The target is a phage head completion protein from Eubacteriales.

Target sequence: MRLRNLKAYTLYKAKYVLDDERNQVLDGYEEIAHIYADIQPCKGEVKVQLYGKEITKYLTVYMNIQEGVEEGLYIEANGKYYEIQAIEKWQTHMRFDIKVVV

Starting binder sequence: SREEVAESLQMTANLLRNMASEAGGITRAELEENLDYLRRAGRKHGLSPAFFRELDDIRAAFMAVAAAQ

Modelled complex:
Amino acid sequence: MRLRNLKAYTLYKAKYVLDDERNQVLDGYEEIAHIYADIQPCKGEVKVQLYGKEITKYLTVYMNIQEGVEEGLYIEANGKYYEIQAIEKWQTHMRFDIKVVV
Amino acid sequence: SREEVAESLQMTANLLRNMASEAGGITRAELEENLDYLRRAGRKHGLSPAFFRELDDIRAAFMAVAAAQ
Repeated sequence: MRLRNLKAYTLYKAKYVLDDERNQVLDGYEEIAHIYADIQPCKGEVKVQLYGKEITKYLTVYMNIQEGVEEGLYIEANGKYYEIQAIEKWQTHMRFDIKVVV
Repeated sequence: SREEVAESLQMTANLLRNMASEAGGITRAELEENLDYLRRAGRKHGLSPAFFRELDDIRAAFMAVAAAQ
């Protein structure tokens, strides 16, 4: 991979409400932290094997370890919200893909 | 703007140092590509001599980890 410049992004928690059929429905996002990360298009042979045609729905995030950054939270990028997928956590840094919310 | 670019590049170098300092965190080829990028960006934006010394230190940190493997 090639790092770009780290930029500031906002970390969110989703807010849910129940609909008339008692299904959870997304009702917005609550800001919980700021992060500094390199976010770039998901690419490479391994990612193509993993996501296939849906690879364009994903971005890859590189950042230093920060408490509170967890799978299932959200990041806003490029005017869209993305859900954090499984986190590859090292001793001093972490990497993860994020998937666009439709 | 100039301060924002310098801060961004310094944070990027810090992340690269962390990757380089962990066994298997980055390949030699990836390290050299990223250092080359940061040196070019640092020259373009007039970053201080301390920034370029940090880039040298990052390469040295990678070599120390590789030698311990």

All structures and outcomes here come from computational prediction, and none has been tested experimentally.

The first variant changes the binder's S to R at position 8 and G to S at position 25. S8 hydrogen bonds to the backbone of target L6, and the backbone of G25 to target R95. The pair is predicted to improve binding and becomes the reference. R8 only grazes the target, while S25 keeps the backbone bond, rests against target W90 and hydrogen bonds to H93 and R95. The added hydroxyl is the likelier source of the gain.

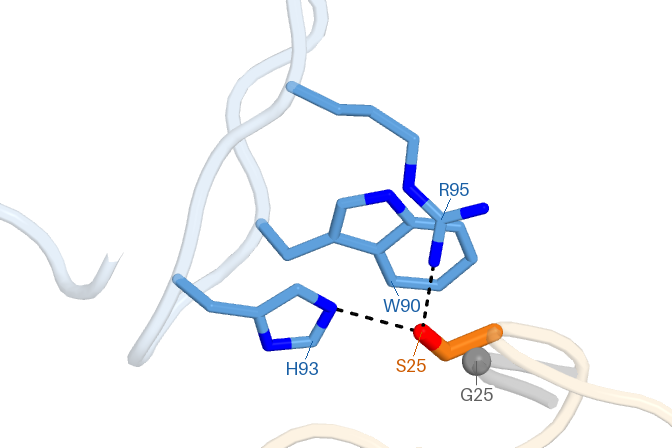
G to S at binder position 25 near target W90, H93 and R95, with the old side chain gray, the new one orange and target residues blue. The close-ups each come from a single predicted structure, whose polar contacts are dashed; the text goes by what most predictions agree on, which may be fewer bonds.

Next come R to Q at position 8, which lightly touches target N5, L6 and K7, and S to T at position 25, the partner of target W90, H93 and R95. Predicted binding is much weaker. Q8 is as peripheral as R8, but T25 loses the side-chain hydrogen bonds. Its extra methyl may keep the hydroxyl from lining up.

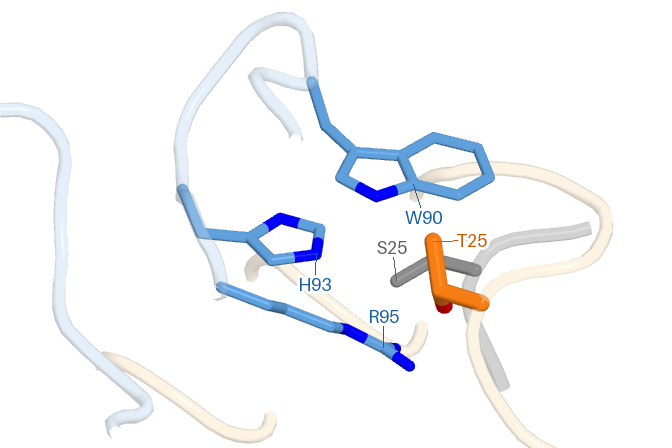
S to T at binder position 25, with target W90, H93 and R95.

E to L at position 22 is paired with Y to Q at position 37. E22 hydrogen bonds to target Q91, T92 and H93, and Y37 lies against target R4 and bonds to its backbone. The calculation strongly disfavors this variant and cannot place it reliably. Leucine has no polar group to take over the glutamate's bonds, which may contribute.

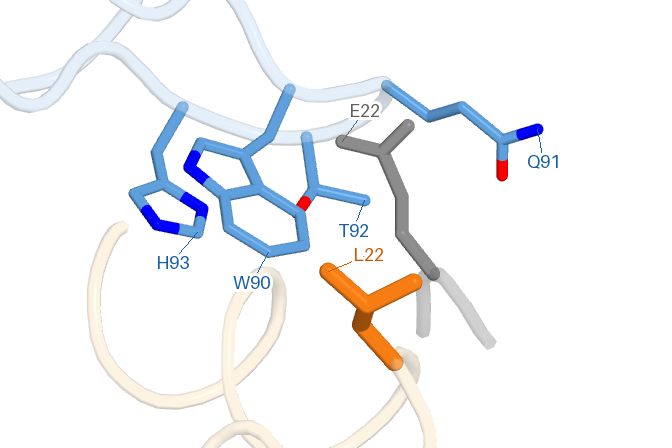
E to L at binder position 22, beside target W90, Q91, T92 and H93.

The next substitutions are L to T at position 15 and A to F at position 23. L15 nestles among target L3, L6, Y62, M63 and N64, while A23 skims target W90. They are predicted to diminish binding sharply, and the binding mode is uncertain. A short, polar threonine would probably underfill this largely hydrophobic site.

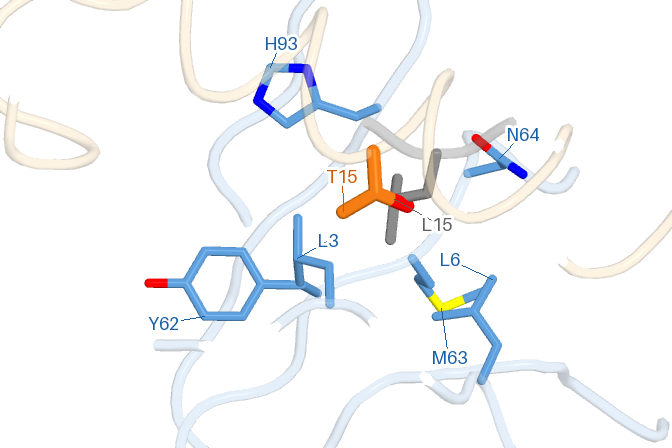
L to T at binder position 15, amid target L3, L6, Y62, M63, N64 and H93.

One variant combines A to P at position 23, F to L at position 52, F to H at position 62 and A to V at position 66. A23 brushes target W90, and the others, in the binder's third helix, make no lasting target contact. Predicted binding is stronger, and all are carried into the reference. Their own contacts stay the same, and small gains and losses elsewhere do not explain the result. Proline might stiffen the loop, but no substitution is isolated.

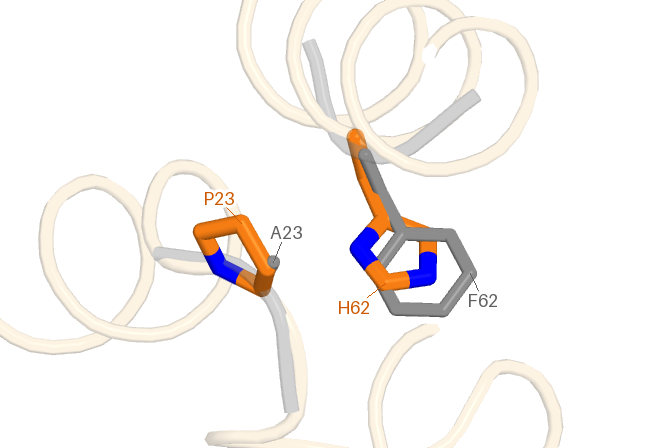
A to P at binder position 23 and F to H at position 62, with no target residue near enough to draw.

L to F at position 15 comes with E to K at position 30. L15 contacts target L3, Y62, M63 and N64, and E30 hydrogen bonds to the backbone of target M1. The changes are predicted to impair binding severely, leaving no dependable placement. The ring may fit the leucine site poorly, and lysine cannot accept a hydrogen bond as glutamate does.

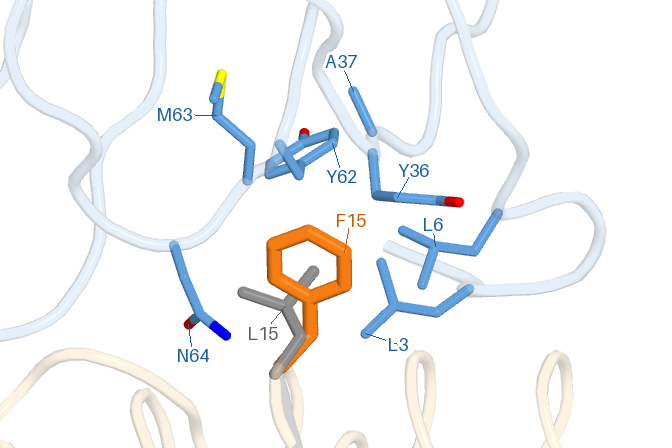
L to F at binder position 15, overlaid on the reference pose near target L3, L6, Y62, M63 and N64.

Another variant has E to V at position 7, L to T at position 15, N to R at position 18 and E to I at position 33. On the target, E7 grazes Y36, L15 fills the site by L3 and Y62, N18 hydrogen bonds to N64, and E33 forms a salt bridge with R2. It is strongly disfavored by the calculation, with no trustworthy pose. Threonine at 15 is again a suspect, though the other substitutions could share the blame.

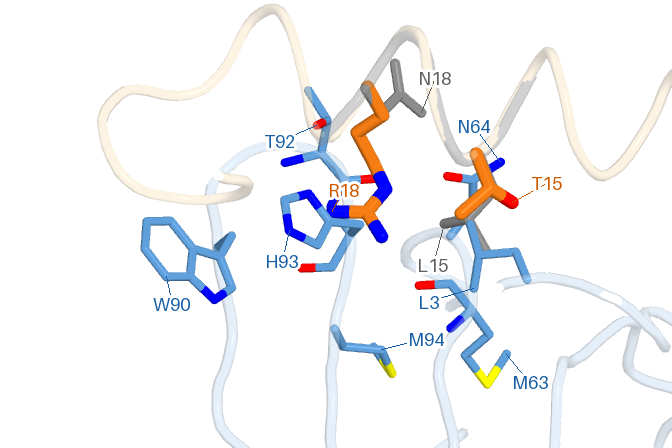
L to T at binder position 15 and N to R at position 18, overlaid on the reference pose near target L3, N64, T92 and H93.

N to S at position 14 and Y to G at position 37 replace a residue at the edge of target N64 and a ring lying against target R4. This is predicted to weaken binding. S14 stays marginal, G37 hardly reaches target R2, and binder E33 and N34 lose polar contacts with R2 and R4. Glycine removes the ring's surface and may also loosen the second helix.

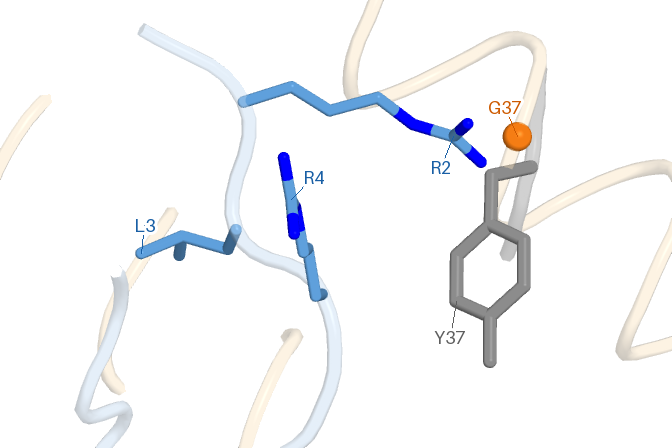
Y to G at binder position 37, with target R2, L3 and R4.

Next are G to F at position 24, on the fringe of target W90, and E to R at position 33, the salt-bridge partner of target R2. Predicted binding falls steeply. F24 gains no real contact, and R33 puts a positive charge beside R2. Repulsion is a plausible cause, as is the loss of a flexible loop glycine.

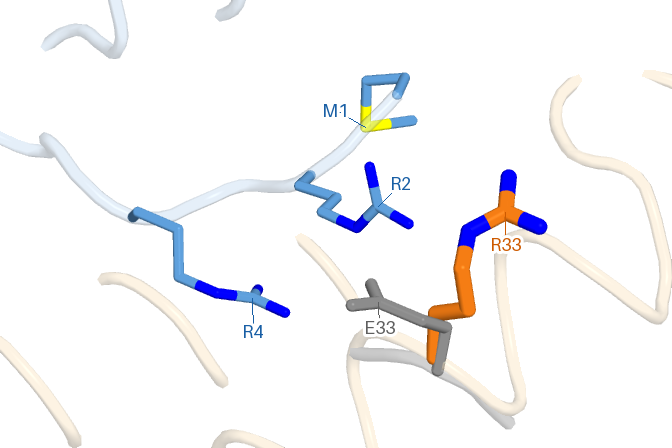
E to R at binder position 33, facing target M1, R2 and R4.

T to I at position 12 accompanies A to E at position 61. T12 touches target L3, and A61 has no stable target contact. The variant is predicted to boost binding and takes over as the reference. I12 reaches target L3, R4 and N5, while E61 stays off the interface, so the larger nonpolar side chain probably accounts for the gain. Binder E33 loses its salt bridge, which suggests that bond is dispensable.

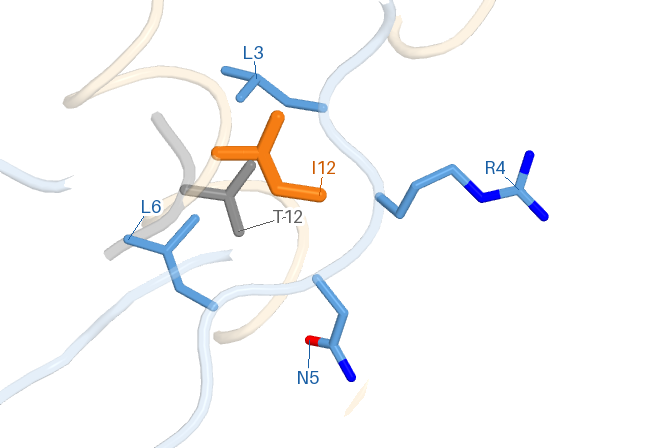
T to I at binder position 12, along target L3, R4, N5 and L6.

The following variant carries L to M at position 16, P to Q at position 23, E to R at position 30 and N to L at position 34. L16 and P23 brush target L3 and W90, respectively. E30 hydrogen bonds to the target backbone at M1, and N34 at M1 and L3. Predicted binding is far weaker, and the pose is unresolved. Losing those backbone bonds may release the target's first residues.

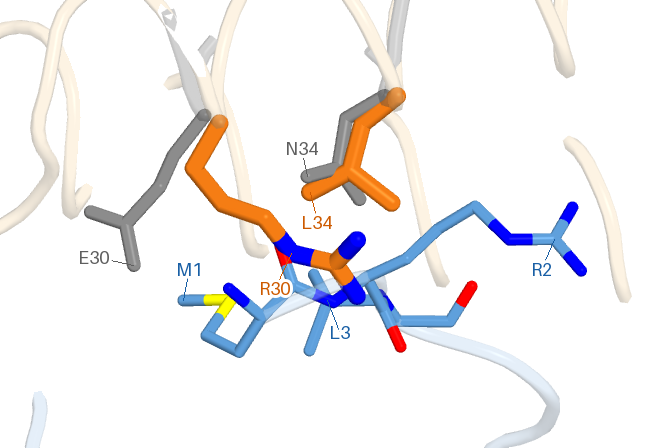
N to L at binder position 34 and E to R at position 30, overlaid on the reference pose by target M1, R2 and L3.

S to Y at position 25 and E to A at position 30 alter the hydrogen-bond partners of target H93 and R95 and of the target M1 backbone. The calculation disfavors them by a wide margin. Y25 leans on W90 and H93 without hydrogen bonding, and A30 scarcely meets M1. Added bulk apparently cannot replace these polar links.

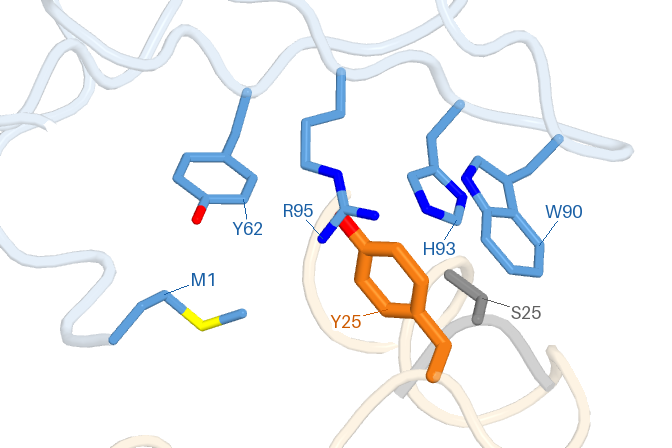
S to Y at binder position 25, among target M1, Y62, W90, H93 and R95.

M to R at position 19 is tried with N to S at position 34. M19 sits among target M1, L3, Y62 and H93, and N34 bonds to the target backbone at M1 and L3. The pair is predicted to weaken binding greatly, and no clear pose emerges. Arginine would bring charge into a mostly nonpolar site, and serine may be too short to reach the backbone.

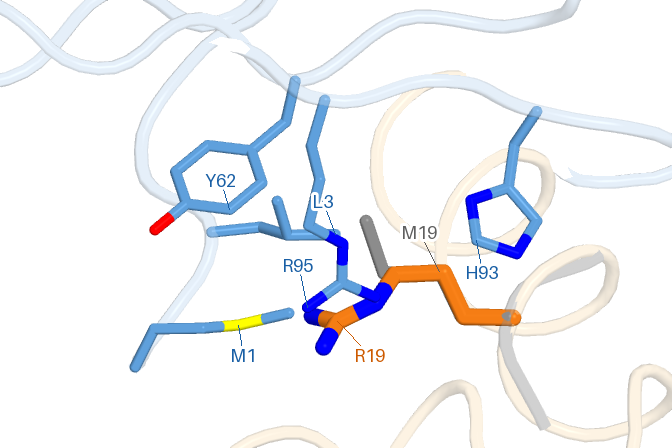
M to R at binder position 19, overlaid on the reference pose among target M1, L3, Y62, H93 and R95.

Then come E to K at position 7, which has no persistent target contact, and R to S at position 8, which touches target N5 and bonds to the R4 backbone. Predicted binding is essentially unchanged, and the reference stays. K7 remains uninvolved, and S8 hydrogen bonds to N5. This tolerance suggests that position 25 drove the earlier results in which both 8 and 25 changed.

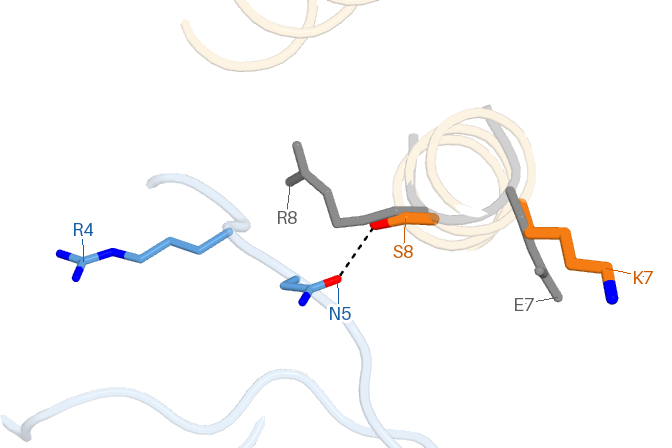
R to S at binder position 8 and E to K at position 7, near target R4 and N5.

I to D at position 12 is combined with P to Q at position 23. I12 covers target L3, R4 and N5, while P23 skims target W90. This is predicted to impair binding heavily. D12 hydrogen bonds to the target backbone at N5 and L6 but gives up the packing, and Q23 stays peripheral. The new bonds probably fail to repay the cost of tucking a charge beside L3.

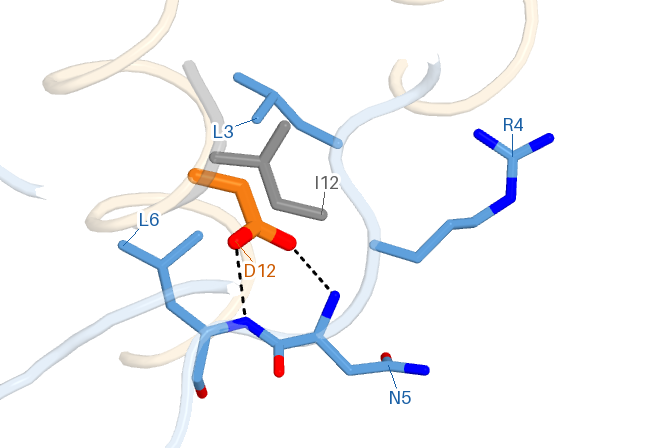
I to D at binder position 12, next to target L3, R4, N5 and L6.

L to F at position 15 returns with E to A at position 22. L15 occupies the site lined by target L3, L6 and Y62, and E22 hydrogen bonds to target Q91 and T92. Predicted binding is much weaker. F15 trades target L6 for H93, and A22 keeps only a contact with W90. The lost hydrogen bonds and a poorly fitting ring may both matter.

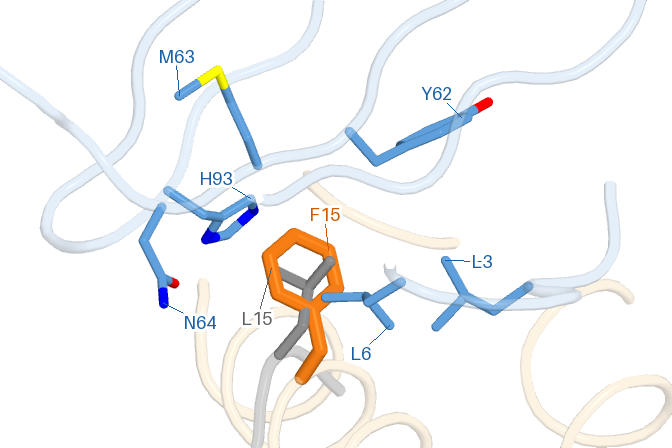
L to F at binder position 15, within target L3, L6, Y62, M63, N64 and H93.

The best design is the last reference, which carries binder R8, I12, P23, S25, L52, E61, H62 and V66. It is predicted to bind far more strongly than the start, with a confidently modelled interface.

Final binder sequence: SREEVAERLQMIANLLRNMASEPGSITRAELEENLDYLRRAGRKHGLSPAFLRELDDIRAEHMAVVAAQ

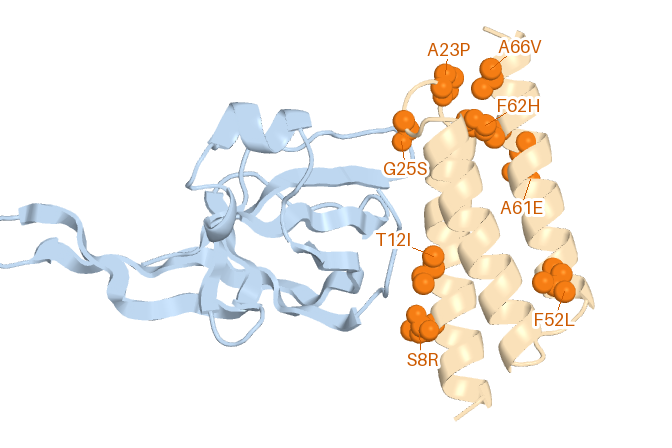
The final complex, with the target pale blue, the binder pale orange and side chains that differ from the start as orange spheres.

Because substitutions always came in groups, the preferences of single positions are inferences. The predictions favor a nonpolar face on the binder's first helix, with I12 against target L3, R4 and N5, and L15 and M19 around target L3 and Y62. Binder M11 and N18 flank this face, at target Y36 and N64 respectively. In the binder's loop, they favor E22 bonding to target Q91 and T92, and a small hydroxyl, S25, for target H93 and R95. On the second helix, they favor E30 and N34 holding the target's N-terminal backbone, with the ring of Y37 beside target R2. Binder positions 7 and 8 appear tolerant.

The calculations disfavor variants with charge at binder positions 12 or 19, threonine or phenylalanine at 15, larger residues at 25, glycine at 37, positive charge at 30 or 33, or side chains that give up the hydrogen bonds at 22, 30 and 34.